Client: The target is a DUF4102 domain-containing protein from Gammaproteobacteria: MYIDHDCVEWVKGLYSNPSNSSSTELEVSDTEIIGLKNLSGKTGNKRFLLRYKFNTRKCSITIGRFPDIDINQARKVVRKYKGMIADGIEPKV

The starting minibinder is: SAEDDLAEAISAMLWVLEDIEENGGKVKKDDIDFIKEKIAEASGEAREVLERFLAMLEKAYEAQQNS

Structure prediction before any mutation:
Amino acid sequence: MYIDHDCVEWVKGLYSNPSNSSSTELEVSDTEIIGLKNLSGKTGNKRFLLRYKFNTRKCSITIGRFPDIDINQARKVVRKYKGMIADGIEPKV
Amino acid sequence: SAEDDLAEAISAMLWVLEDIEENGGKVKKDDIDFIKEKIAEASGEAREVLERFLAMLEKAYEAQQNS
Repeated sequence: MYIDHDCVEWVKGLYSNPSNSSSTELEVSDTEIIGLKNLSGKTGNKRFLLRYKFNTRKCSITIGRFPDIDINQARKVVRKYKGMIADGIEPKV
Repeated sequence: SAEDDLAEAISAMLWVLEDIEENGGKVKKDDIDFIKEKIAEASGEAREVLERFLAMLEKAYEAQQNS
């Protein structure tokens, strides 16, 4: 058995209902730093997270919420974490 | 919030599906481990959908090992 098209469509369907916009985006990738994402809830609340792989394992870590931190602050934190990852140290909160 | 948790769960599941497609349609152990980690962090609807997704991943992974 393998993951099929119906599974993909089921997952995509979970993020539904653009109640206040026809194009509410679930996540937006930062154009400067690979792996930095801005994730949006349907109510417009936003947060930053970093997706990375550590020893081939998928990992993600929440950086902070907008507007508590802005994109420049998020980038600064992510640069620090990427340096740790390059040194073989997994960033943990 | 429950809305934030669900958005993260969906994002995580989409990332895994992307990785599976890039891996010739095969589920890897680290995909399963990643979803288990997200389940441990989640509650409510987010946790329920992640658990359903995990069951699908585990079933596919077992089938790959036995064929």

Consultant: All structures and outcomes here are computed predictions, not experimental measurements.

Client: Binder Glu3, in helix 1, rests against target Gly41 and Lys42. Where does the Glu3Asp mutant land relative to the starting design?

Consultant: Above it in the predictions, so it becomes the parent for further mutation. Asp3 adds hydrogen bonds to the backbone of target Lys42 and Thr43 and to the Thr43 side chain, which probably secure this loop.

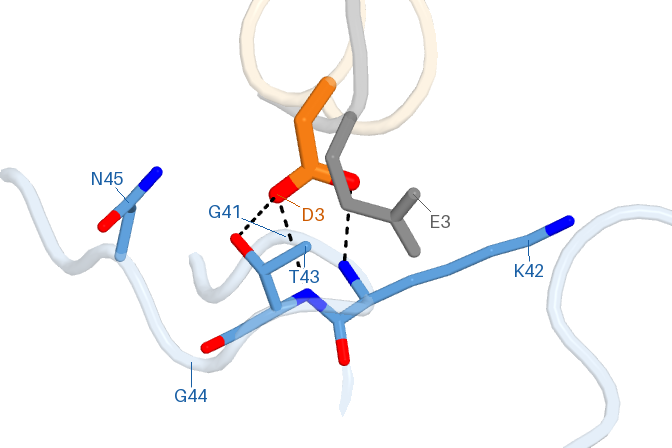
Glu3Asp, with the old side chain gray, the new one orange and target residues Gly41 to Asn45 blue. Throughout, dashed lines are the polar contacts of just the one model drawn; some don't hold up in repeat predictions, and the text doesn't count them.

Client: Binder Glu21 has no lasting target contact. Does Glu21Phe lose or gain affinity?

Consultant: It gains predicted affinity and is kept. The ring lies against target Asp4 and Val8, likely extending the nonpolar interface in a way glutamate cannot.

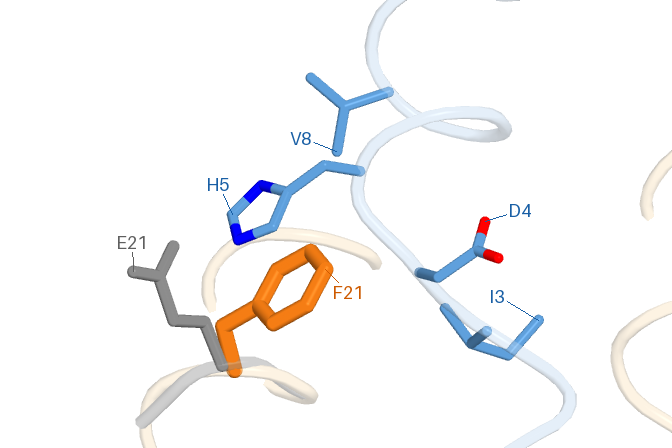
Glu21Phe near target Asp4 and Val8.

Client: Binder Ala7 touches target Leu39. Suppose I claim Ala7His binds better than the parent. Do you agree?

Consultant: I disagree; it is predicted to bind far worse. Histidine reaches target Tyr15, Leu26 and Gly41, while binder Asp3 loses its hydrogen bonds to the loop backbone. The ring seems too bulky for this space, and alanine stays.

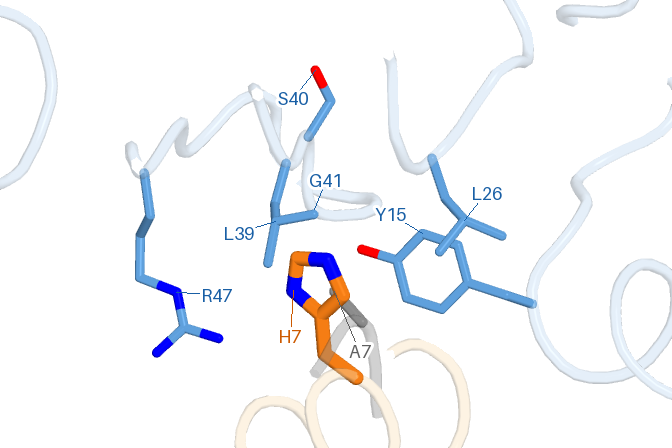
Ala7His among target Tyr15, Leu26, Leu39 and Gly41.

Client: Binder Trp15 lies against target Arg51, Lys53, Lys58 and Cys59. Is Trp15Ala predicted to be an improvement?

Consultant: No, a step backward. Alanine reaches only target Arg51, and binder Asp19 loses its salt bridge to target Lys53. Those long side chains apparently need a broad ring to lean on.

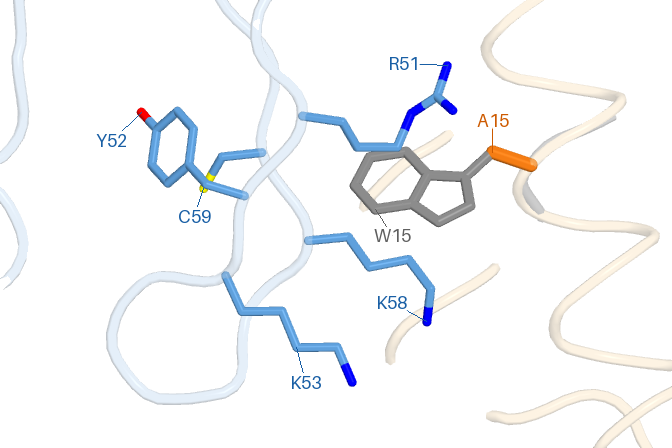
Trp15Ala facing target Arg51, Lys53, Lys58 and Cys59.

Client: Binder Val49, in helix 3, meets target Trp10 and Leu14. Which way does affinity move with Val49Tyr?

Consultant: It is predicted to stay put, so the parent stands. Tyrosine touches target Leu14 but not Trp10, while binder Ala60 picks up target Ile3, perhaps an even trade.

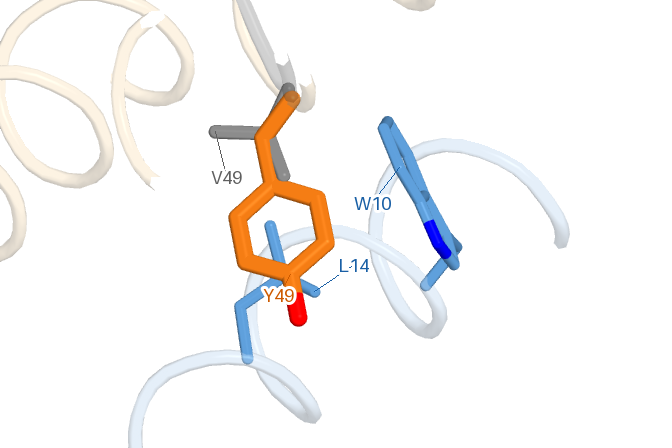
Val49Tyr beside target Trp10 and Leu14.

Client: Binder Met56 also touches target Trp10. What does Met56Trp do to complex formation?

Consultant: It is predicted to disfavor it. The new ring contacts target Cys7 and Trp10, but binder Phe53 loses target Trp10 and binder Leu57 loses target Ile3. The added bulk probably displaces its neighbors.

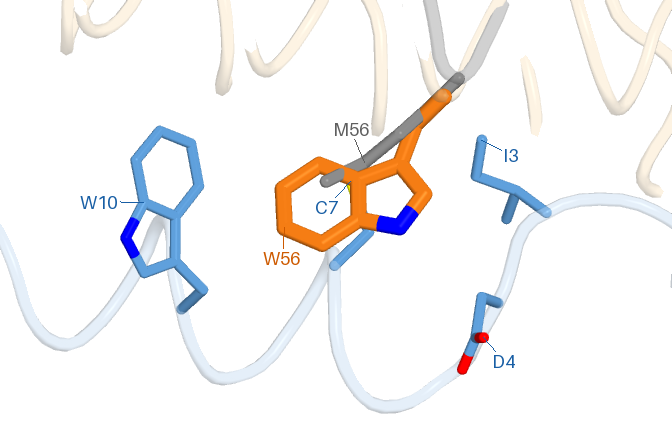
Met56Trp near target Ile3, Cys7 and Trp10.

Client: Binder Lys38, in helix 2, hydrogen-bonds to target Ser60. Where does Lys38Thr land against the parent?

Consultant: On par in the predictions, and it is not kept. Threonine makes no lasting contact, while binder Asp30 engages target Arg57 and the Lys58 backbone. The lost bond seems dispensable or compensated.

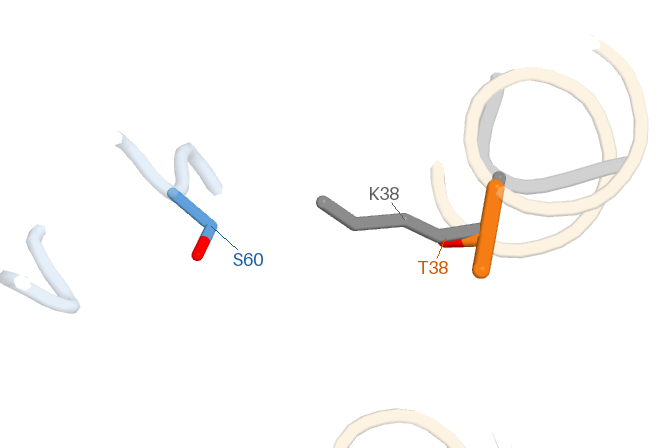
Lys38Thr with target Ser60.

Client: Binder Ala12 has no regular partner, and Val49 meets target Trp10 and Leu14. Does Ala12Glu with Val49Leu lose or gain affinity?

Consultant: The pair loses predicted affinity. Glu12 only grazes target Arg51, and Leu49 keeps valine's partners. Binder Phe21 loses target Asp4 and binder Lys38 loses target Ser60, but this mutant alone cannot assign blame.

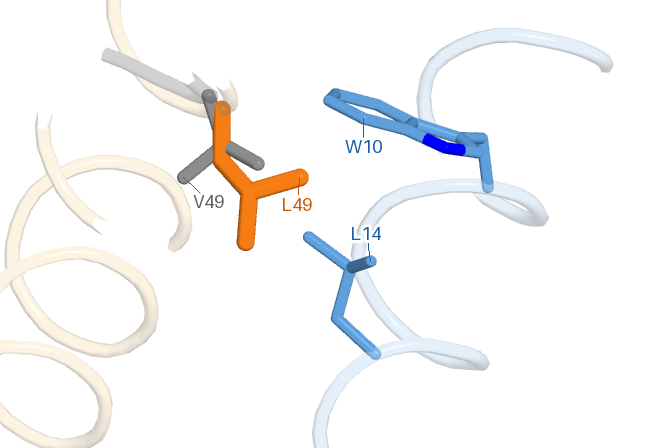
Val49Leu beside target Trp10 and Leu14.

Client: Back to binder Met56, against target Trp10. My claim is that Met56Lys binds better. Agree or disagree?

Consultant: Disagree; predicted binding is about equal, so methionine stays. Lysine still touches target Trp10, suggesting that a slim, flexible chain fits where tryptophan crowds.

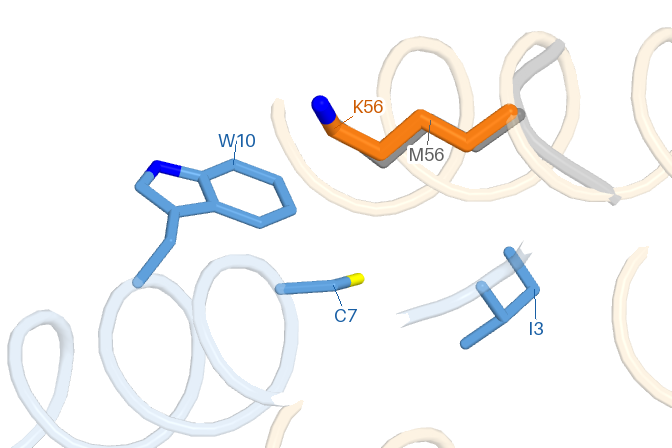
Met56Lys near target Ile3, Cys7 and Trp10.

Client: Binder Met13, in helix 1, sits against target Val11. Is Met13Val a predicted improvement?

Consultant: No, a setback. Valine keeps that contact, but binder Leu17, Phe21 and Phe53 lose target Val8, Asp4 and Val11, respectively. A short, branched side chain may shift how the helices meet.

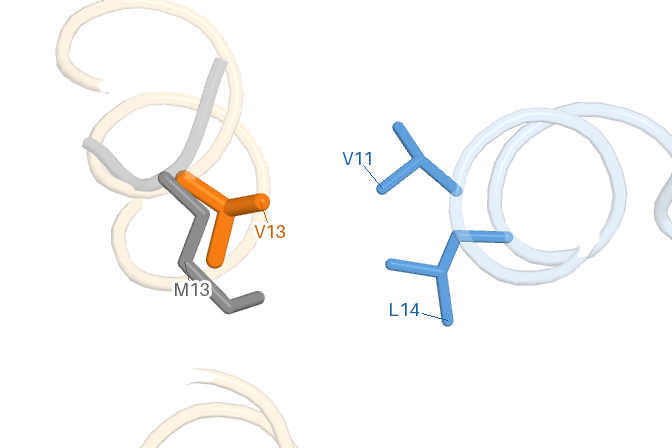
Met13Val facing target Val11 and Leu14.

Client: Binder Asp4 has a backbone hydrogen bond with target Arg47 and a salt bridge to target Arg65. Which way does Asp4Glu move affinity?

Consultant: Nowhere, by prediction, and the parent stands. Glutamate preserves both interactions and also touches target Asn45, so either acid seems to fit.

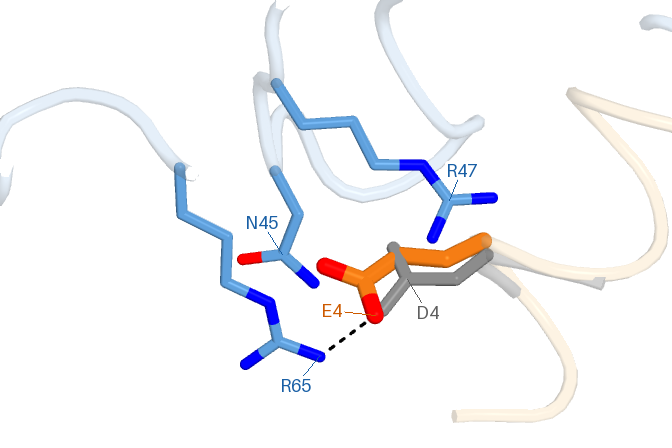
Asp4Glu with target Asn45, Arg47 and Arg65.

Client: Binder Leu14 touches target Val11, and binder Val49 touches target Trp10 and Leu14. How does Leu14Lys with Val49Leu affect complex formation?

Consultant: It is predicted to favor it, and both mutations carry forward. Lys14 lies along target Tyr15 and forms a salt bridge with target Glu27, while Leu49 touches only target Trp10. The charge pair may help, but neither mutation is isolated.

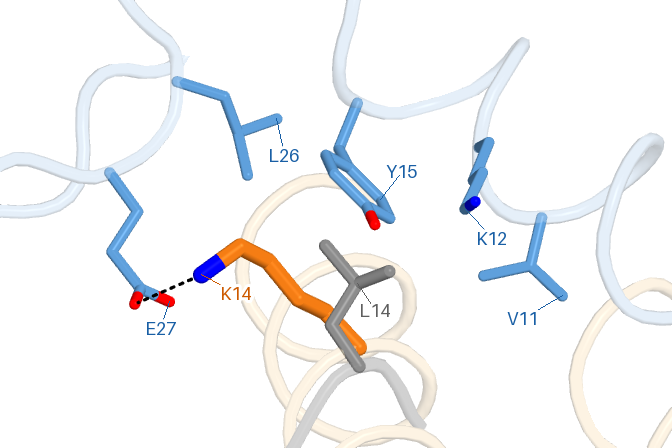
Leu14Lys near target Val11, Tyr15 and Glu27.

Client: Binder Ala12 now just brushes target Arg51. Where does Ala12Glu alone land?

Consultant: Below the parent in the predictions. Glutamate also only brushes that arginine, forming no salt bridge, so its own contacts don't explain the drop. It may also have hurt the earlier pairing with Val49Leu.

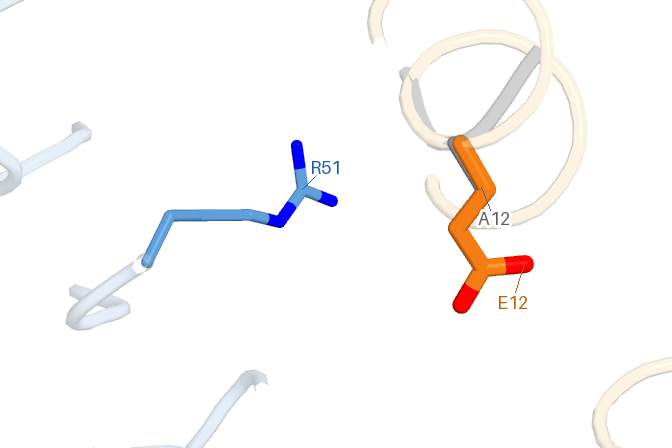
Ala12Glu beside target Arg51.

Client: Binder Asp3 holds the target's Gly41 to Thr43 stretch, and binder Ser11 hydrogen-bonds to target Glu27 and Arg51. Binder Trp15 covers the patch around target Arg51 and Lys58, and binder Arg52 touches target Trp10. Does combining Asp3Glu, Ser11Asp, Trp15Tyr and Arg52Lys lose or gain affinity?

Consultant: Neither, as modelled, so none is kept. Glu3 retains the loop hydrogen bonds, so they are not unique to aspartate. Asp11 forms a salt bridge with target Arg51, Tyr15 lies on target Arg51 and Lys58 and bonds to the Tyr52 backbone, and Lys52 keeps target Trp10. Individual gains and losses could cancel.

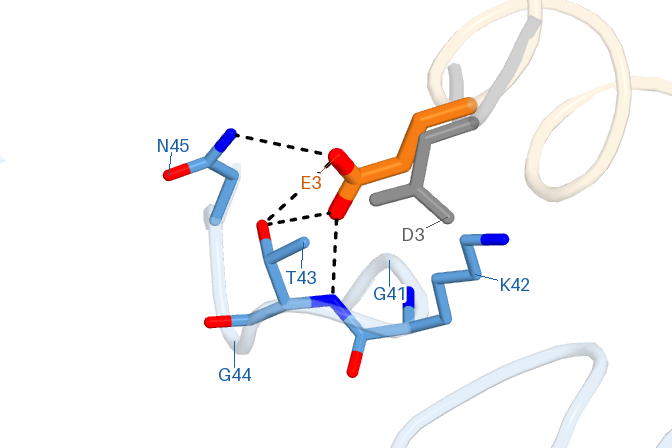
Asp3Glu with target Gly41 to Asn45.

Client: Binder Glu37, in helix 2, has no lasting target contact. Would you agree that Glu37Trp binds better?

Consultant: No, it is predicted to bind worse. Tryptophan finds no partner either, and binder Asp30 loses contacts with target Arg57 and Lys58. The effect appears indirect, and its cause is unclear.

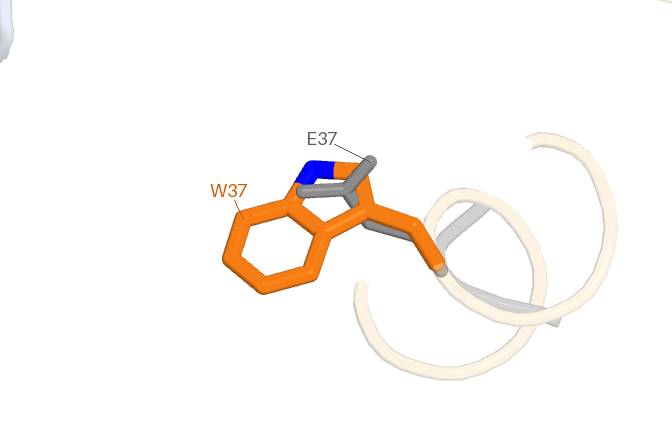
Glu37Trp, with no target residue close enough to draw.

Client: Binder Asp30 touches target Arg57 and holds target Lys58 by a salt bridge and a backbone hydrogen bond. Is Asp30Leu predicted to improve on the parent?

Consultant: No, it is a step down. Leucine touches only target Thr56. It can make neither polar interaction, which likely matters on this positively charged patch.

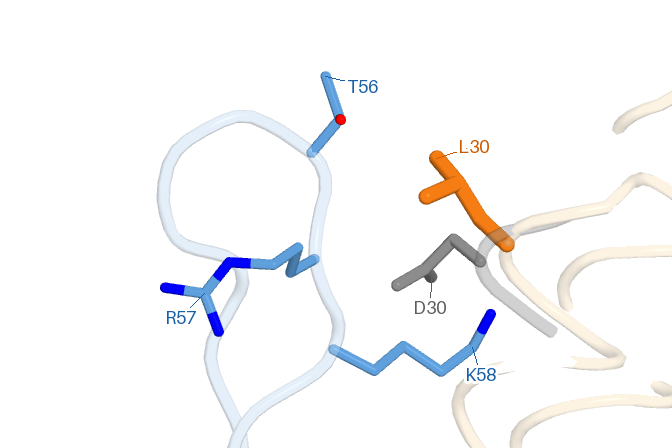
Asp30Leu near target Thr56, Arg57 and Lys58.

Client: Binder Asp4 bonds with target Asn45, Arg47 and Arg65, and binder Lys14 meets target Tyr15 and Glu27. Binder Lys38 bonds to target Ser60, while binder Lys59 has no regular partner. Which way does affinity move with Asp4Gln, Lys14Phe, Lys38Asp and Lys59Arg together?

Consultant: Upward in the predictions, and all are kept. Gln4 rests on target Asn45 and Arg47, and Phe14 on target Val11 and Tyr15, while Asp38 and Arg59 make no lasting contact. Binder Glu8 loses its salt bridge to target Arg47 but gains contacts with target Leu39 and Arg51. New packing may outweigh the lost charge pairs, though no single mutation can take the credit.

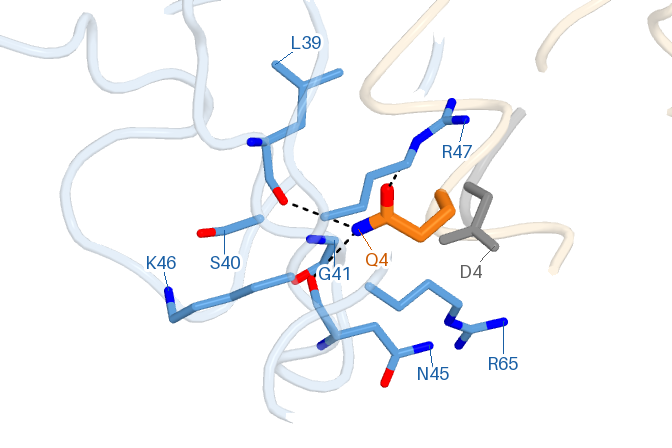
Asp4Gln with target Asn45, Arg47 and Arg65.

Client: Which design is best overall?

Consultant: That mutant, predicted to bind far better than the start. Relative to the start, it carries Glu3Asp, Asp4Gln, Leu14Phe, Glu21Phe, Lys38Asp, Val49Leu and Lys59Arg: SADQDLAEAISAMFWVLEDIFENGGKVKKDDIDFIKEDIAEASGEARELLERFLAMLERAYEAQQNS

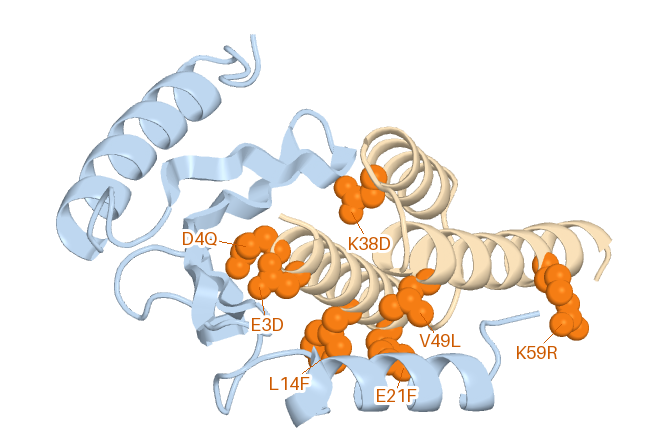
The final complex, with the target pale blue, the binder pale orange and side chains that differ from the start as orange spheres.

Client: What does this target want from a binder?

Consultant: The predictions favor nonpolar cover for the target helix bearing Val8, Trp10, Val11, Leu14 and Tyr15. Binder Ile10, Met13, Phe14, Leu17, Phe21, Leu49, Phe53 and Met56 supply it, with Phe21 an improvement on its own.

On the target's basic strands, they favor a broad aromatic ring at binder position 15, with acids at 19, 30 and 31 pairing with target Lys53 or Lys58. They also favor hydrogen-bonding side chains at binder position 3, for the target's Thr43 loop, and at 11, for target Glu27 and Arg51. Binder positions 4, 38 and 49 appear more tolerant.

They argue against bulk at binder positions 7 and 56, valine at 13, glutamate at 12, tryptophan at 37, and removing the ring at 15 or the acid at 30.